An exposed helix covered in carboxylates poses an awkward chemical problem. Its charged groups are already well solvated, so a binder must repay whatever water it displaces while finding enough nonpolar surface to hold. The site here, on an antibiotic biosynthesis monooxygenase from Actinomycetota, was largely such a helix, and the binder was a nanobody. All structures and binding effects were computed, with outcomes judged by a model's score for the interface, and none was measured.

Target sequence: MIVRFWEARVAPGRLDEAVDWVHAHVLEMANQQGALRTELFTADADEATNNPARIVVLMRWAKKSAYLDPVIDTVAIERAHGWDFQSHG

Starting nanobody: QVQLVESGGGLVQPRGSLRLSCAASGFTFKIYSVSWYRQAPGKEREMVSTIYFRYGSTNYSDSVKGRFTISRDNAKNTVYLHMNSLKPEDTAVYYCNAFTPGGRPWGQGTQVTVSS

Predicted starting complex, target first:
Amino acid sequence: MIVRFWEARVAPGRLDEAVDWVHAHVLEMANQQGALRTELFTADADEATNNPARIVVLMRWAKKSAYLDPVIDTVAIERAHGWDFQSHG
Amino acid sequence: QVQLVESGGGLVQPRGSLRLSCAASGFTFKIYSVSWYRQAPGKEREMVSTIYFRYGSTNYSDSVKGRFTISRDNAKNTVYLHMNSLKPEDTAVYYCNAFTPGGRPWGQGTQVTVSS
């Protein structure tokens, strides 16, 4: 089982917009392409550490997938990265 | 297949208002978001506003922010663009575009003309 861990840095004050965008463009598209399970997580901005709000999506796949992360076309997301992991249970 | 039909365009005086409608139809479909675009003669098509269906977030281009409002009626599968304080620069063909599992269909467009 492959888990794709996708993380986005959210622009200040735009978490609700970013969640909508990620749900539509990442989570729903992964499901359409046969992801076994998708989960969306948020973390609020932490001003004490100057860390922006973040969104994480975990996508679980039975095997390696042809899934590609979408092009970021919203100002609500400053940047995003994804990594594939092997699940050990 | 999702089909989109725009309506509500027309000739309007500067500082006037219009409401555009984008009616979605089709057999079984899901829509993630609807965007309004516009294209003036000799210019590229540009995004005006987007509404997302799951949580209702909206965004606007800087040129229309504060003057235009996007909304939807879930019961009618219709998205509206309320355009206020219209300027000659808003003259364009307005298109709606839907983001769906099956692609990004476009409507045929509705003309908005703001006469000086």

Numbering runs sequentially along each chain, without an antibody scheme. In the starting model, the binder's CDR2 covered the target's helix from D16 to H23, while CDR1 and CDR3 lay along A24 to Q32. Binder K30 formed a salt bridge with target E28. Each candidate was made from the current lead and compared with it, and every mutation was in the binder.

Y32V, in CDR1, was far inferior to the starting design by the score. The tyrosine had rested against the target's A24 and E28, and with valine the model could no longer place the nanobody reliably. A short side chain branched close to the backbone probably could not reach that patch.

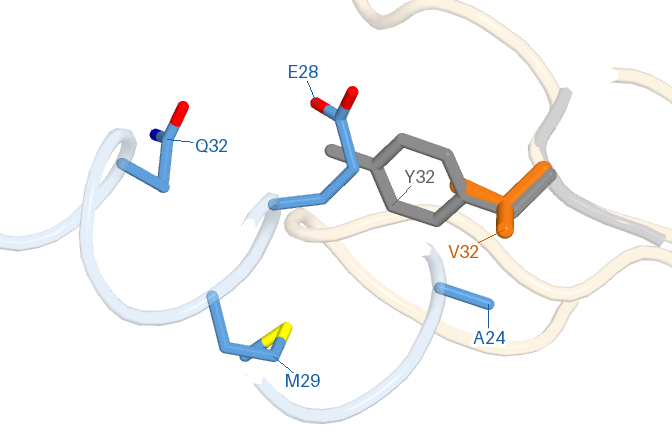
Y32V beside target A24, E28, M29 and Q32, with the old side chain gray, the new one orange and target residues blue. Dashes in these pictures mark polar contacts in a single prediction; the description keeps to bonds found in a majority of the models.

Y32G+Y52E also underperformed badly in silico, leaving no dependable binding mode. Glycine removed the side chain covering target A24 and E28, while in CDR2 a glutamate replaced the ring lying on target D20 and W21. Lost packing and repulsion from D20 were both plausible causes, but they could not be separated.

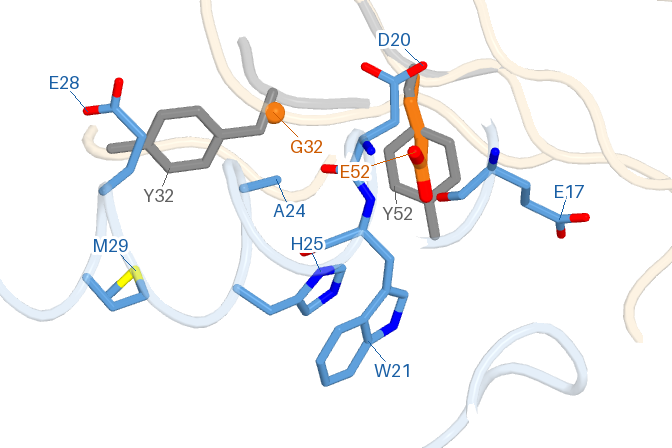
Y32G+Y52E laid onto the earlier pose, near target D20, W21, A24 and E28.

P101E, in CDR3, left predicted binding about the same. Proline had packed against target Q32, which glutamate only grazed. Hydrogen bonds from binder S57 to the target's D16 backbone and from binder R104 to target H25 also disappeared, so these contacts seemed to count for little. The starting design remained the current lead.

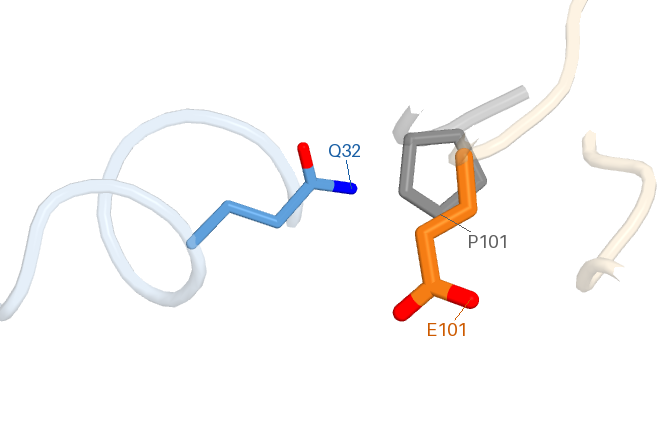
P101E beside target Q32.

Y52R+G56A, both in CDR2, was predicted to destabilize the complex severely, and no convincing pose emerged. Arginine might seem suited to target D20, but it replaced a ring that also covered W21. Alanine added a methyl group where glycine had just brushed D20, possibly straining the loop. Either could have been responsible.

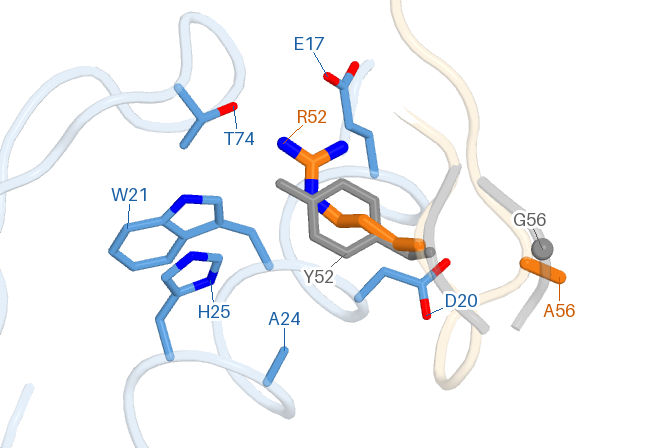
Y52R+G56A laid onto the earlier pose, near target E17, D20, W21 and A24.

Y32F+N59Y outperformed the starting design in silico and became the current lead. F32 packed on target E28 and M29, where tyrosine had met A24 and E28. In CDR2, N59 had made a hydrogen bond to target E17, whereas Y59 lay across E17 and D20 and hydrogen-bonded to both D20 and the D16 backbone. Binder Y55 meanwhile lost its contacts with target V19 and D20. The broader reach of Y59 was an attractive explanation, although the pair did not isolate it.

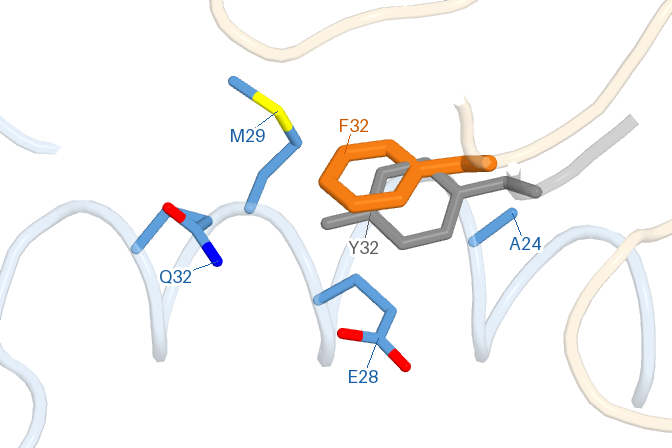
Y32F beside target A24, E28, M29 and Q32.

Y52F+F99N was predicted to diminish binding sharply, and the model found no trustworthy arrangement. Y52, now covering target D20, W21 and A24, lost only its hydroxyl. In CDR3, the F99 ring that had lain on target A24, H25 and M29 gave way to a small polar amide. That was the more drastic change chemically, but the hydroxyl might have mattered too.

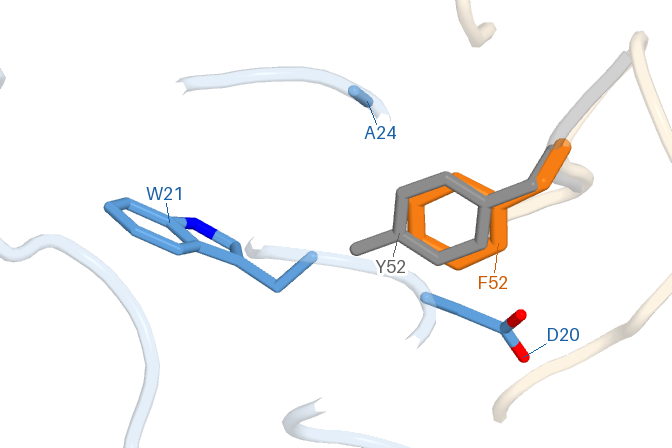
Y52F laid onto the earlier pose, near target D20, W21 and A24.

F32I+Y52D fell far below the current lead by the score, again without a credible pose. Isoleucine, branched like valine, replaced the ring on target E28 and M29. Aspartate removed the cover over target W21 and A24 and would have brought negative charge close to D20. How the damage was divided remained unknown.

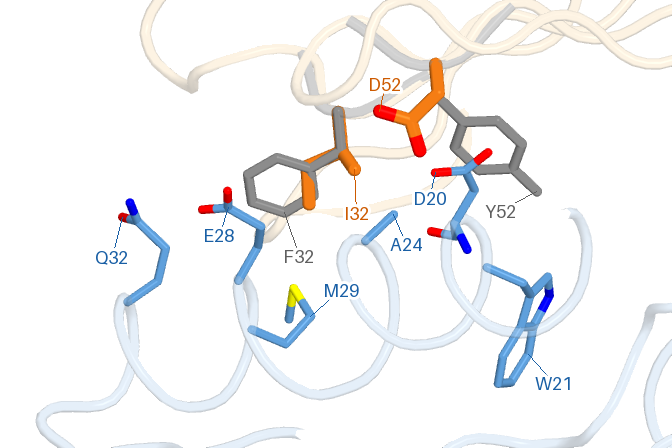
F32I+Y52D laid onto the earlier pose, near target D20, W21, A24, E28 and M29.

With Y59F, the complex was predicted to be strongly destabilized, and its geometry became uncertain. Phenylalanine kept the ring that had lain on target E17 and D20 but had no hydroxyl to offer D20 or the D16 backbone. Since nothing else was mutated, this pointed to those hydrogen bonds as an important anchor.

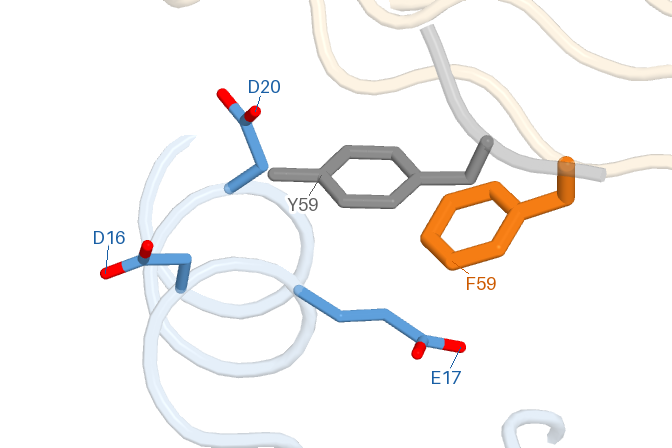
Y59F beside target D16, E17 and D20.

F32L was predicted to boost binding and was carried forward. Leucine packed on target A24 and E28, where phenylalanine had met E28 and M29, and binder F29 gained a contact with target Q32. Evidently an aromatic ring was unnecessary here. Leucine reaches farther than valine and branches farther from the backbone, which may have let CDR1 settle more snugly on the helix.

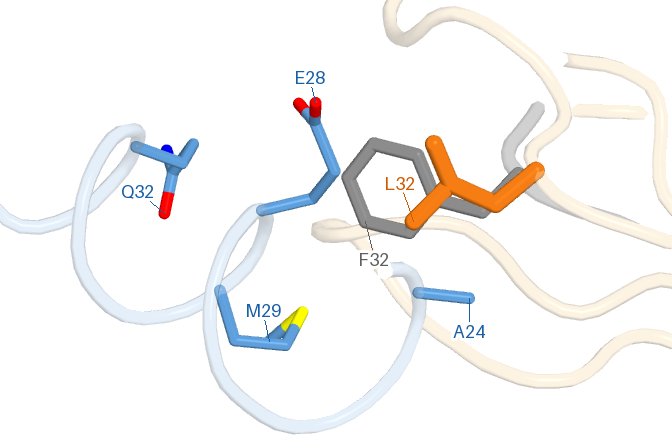
F32L beside target A24, E28, M29 and Q32.

F99Y proved far inferior by the score. Tyrosine packed on the same target residues as phenylalanine, A24, H25 and M29, so the contacts did not explain the drop. One possibility was that the added hydroxyl shed water without finding a partner in this setting.

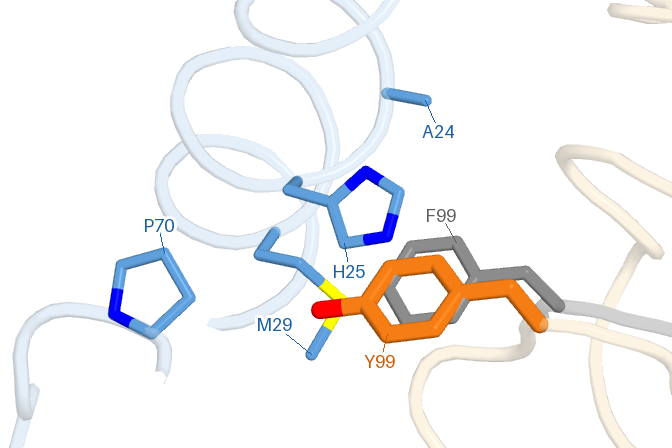
F99Y beside target A24, H25, M29 and P70.

Y55S, in CDR2, was predicted to stabilize the complex and became the current lead, joining L32 and Y59. The tyrosine no longer had any persistent contact with the target, whereas serine hydrogen-bonded to target D20. A small hydroxyl close to the backbone apparently served this carboxylate better than an idle ring.

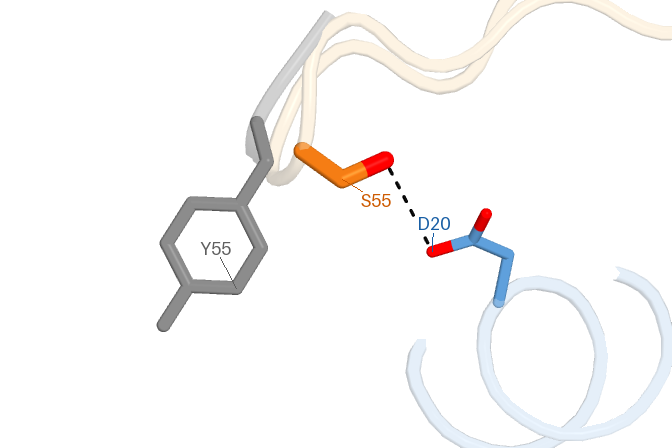
Y55S beside target D20.

Y59R underperformed in silico by a wide margin. Arginine still packed on target E17 and formed a salt bridge with D20, but it lost tyrosine's packing on D20 and the hydrogen bond to the D16 backbone. Complementary charge seemed a poor substitute for a rigid ring holding a hydroxyl in place.

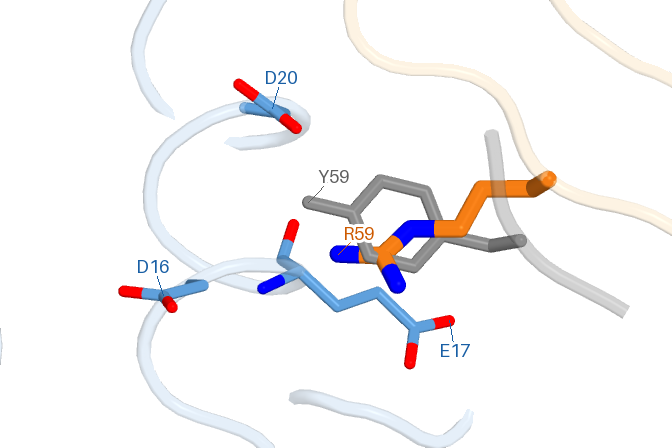
Y59R beside target D16, E17 and D20.

For R54Q, in CDR2, the prediction was diminished binding. In the current lead, arginine packed on target H23 and formed a salt bridge with D20. Glutamine kept only the packing, and a new hydrogen bond from binder Y59 to the target's E17 backbone did not make up the difference. The charge pair probably contributed at this position.

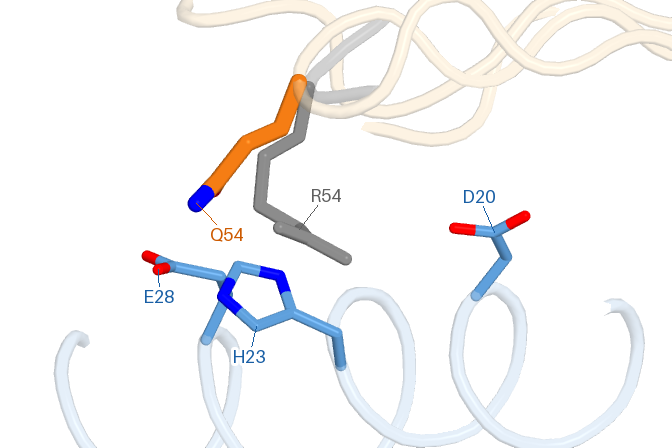
R54Q beside target D20, H23 and E28.

L32M was roughly level with the current lead by the score, and leucine was retained. Methionine packed on the same target residues, A24 and E28. The patch appeared to accept either of these medium-sized hydrophobic side chains, neither of which branches next to the backbone.

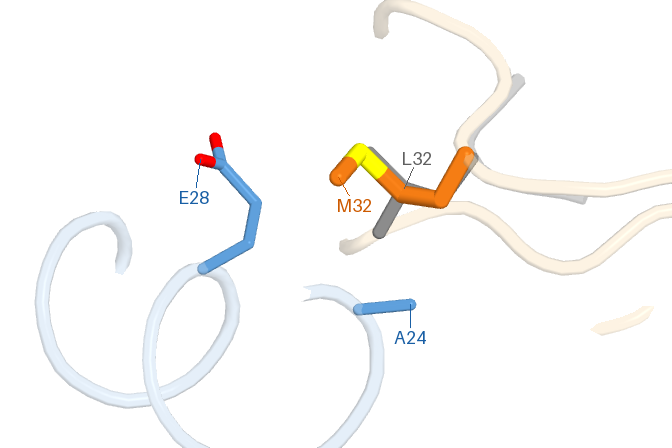
L32M beside target A24 and E28.

Y59N, a return to the starting residue, was predicted to diminish binding greatly. Asparagine made only glancing contact with target E17, and the packing and hydrogen bonds around D16 and D20 were gone. It was presumably too short to span them. This single reversion showed that the current lead depended on Y59 in the model, and supported its part in the earlier paired gain.

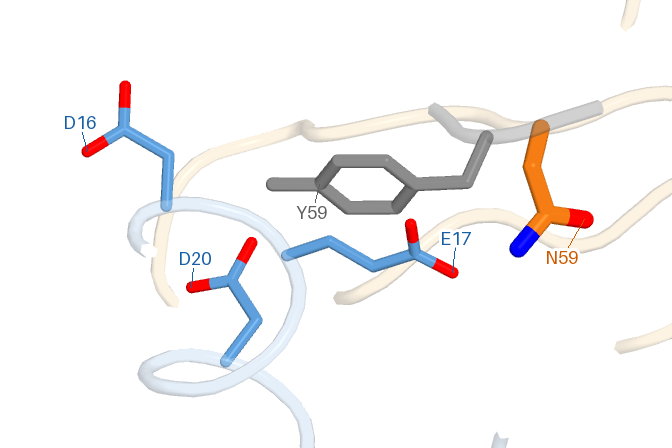
Y59N beside target D16, E17 and D20.

F99Y+P101F performed about as well as the current lead in silico and was not adopted. Y99 kept target H25 and M29 but lost A24, while F101 added target E28 to the M29 and Q32 contacts that proline had by then. The larger ring may have offset the cost seen with F99Y alone. However, P101F was never tried by itself, and the lead had since acquired S55.

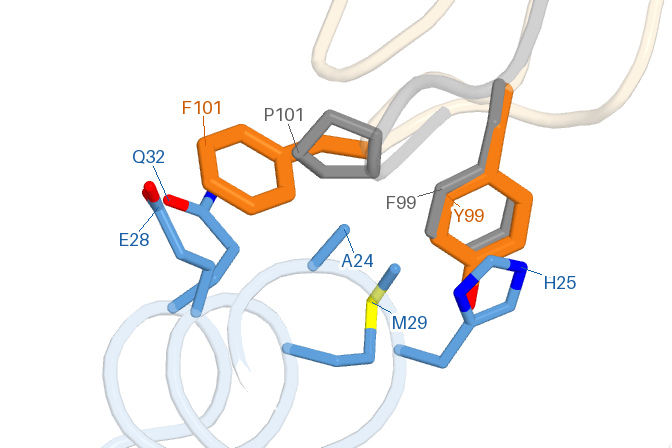
F99Y+P101F beside target A24, H25, E28, M29 and Q32.

Y52R was predicted to destabilize the complex heavily, with no well-defined pose remaining. This time no second mutation clouded the result. Tyrosine had covered target D20, W21 and A24, and a flexible, charged side chain probably could not replace that broad, flat surface, even with a carboxylate nearby.

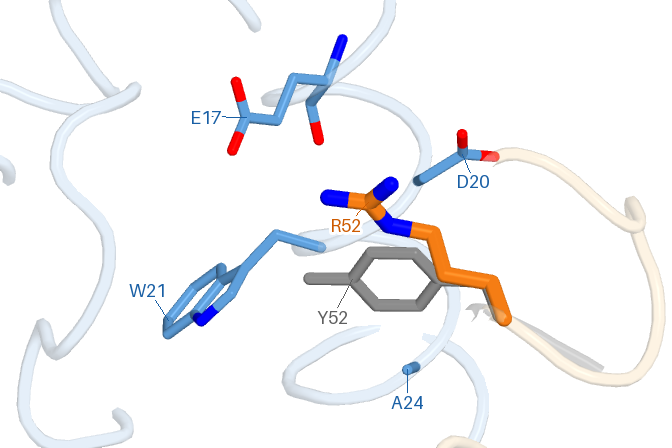
Y52R laid onto the earlier pose, near target E17, D20, W21 and A24.

S57R, in CDR2, made no appreciable difference to predicted binding, so serine stayed. Its hydrogen bond to target D20 gave way to a salt bridge and packing on D16 and D20, and binder Y59 gained a hydrogen bond to the target's E17 backbone. With binder R54 already paired to D20, the extra contacts may only have repaid the cost of desolvating and ordering another arginine.

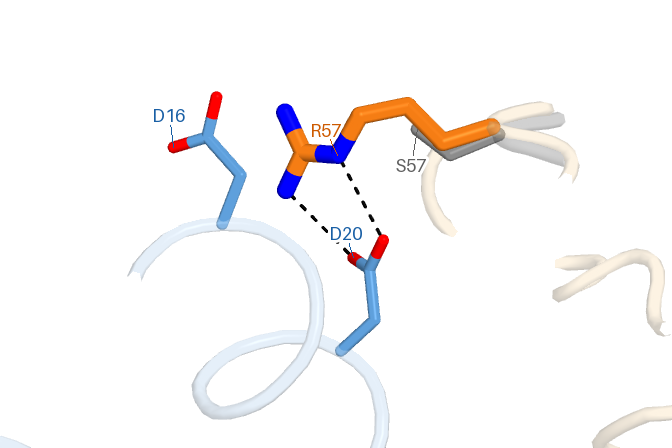
S57R beside target D16 and D20.

The best design overall was therefore the Y55S candidate, carrying Y32L+Y55S+N59Y relative to the start. It was far superior to the starting nanobody by the score, and its interface was modelled with confidence.

Final nanobody: QVQLVESGGGLVQPRGSLRLSCAASGFTFKILSVSWYRQAPGKEREMVSTIYFRSGSTYYSDSVKGRFTISRDNAKNTVYLHMNSLKPEDTAVYYCNAFTPGGRPWGQGTQVTVSS

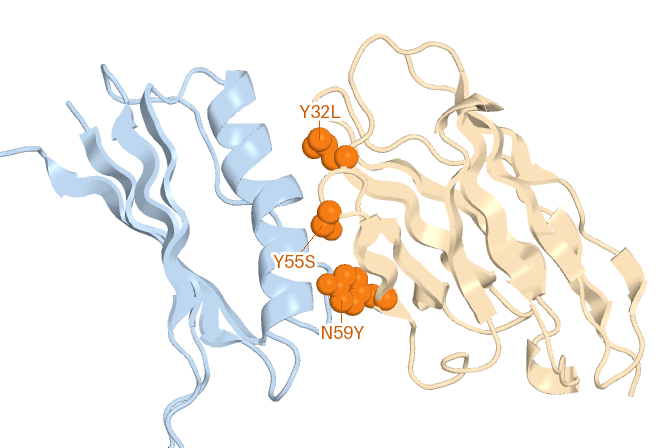
The final complex, with the target pale blue, the binder pale orange and side chains that differ from the start as orange spheres.

Taken together, the predictions favored a binder that surrounded the target's D20 with hydrogen-bond donors and covered the neighboring helix face with well-fitted rings and hydrophobic side chains. On the binder, that meant tyrosine at 59 to reach D20 and the D16 backbone, arginine at 54 for the salt bridge, and serine at 55, with either serine or arginine at 57. Farther along, they favored tyrosine at 52 over target W21 and A24, leucine or methionine at 32 against A24 and E28, and phenylalanine at 99 on A24, H25 and M29. Position 101 was more forgiving, and the salt bridges from binder K30 and R104 to target E28 and D73 were never tested by mutation.

The predictions argued against valine at 32, a hydroxyl added at 99 on its own, and phenylalanine or asparagine at 59. They also disfavored trading either Y52 or Y59 for arginine: acidic as this helix was, positive charge did not compensate for losing those tyrosines.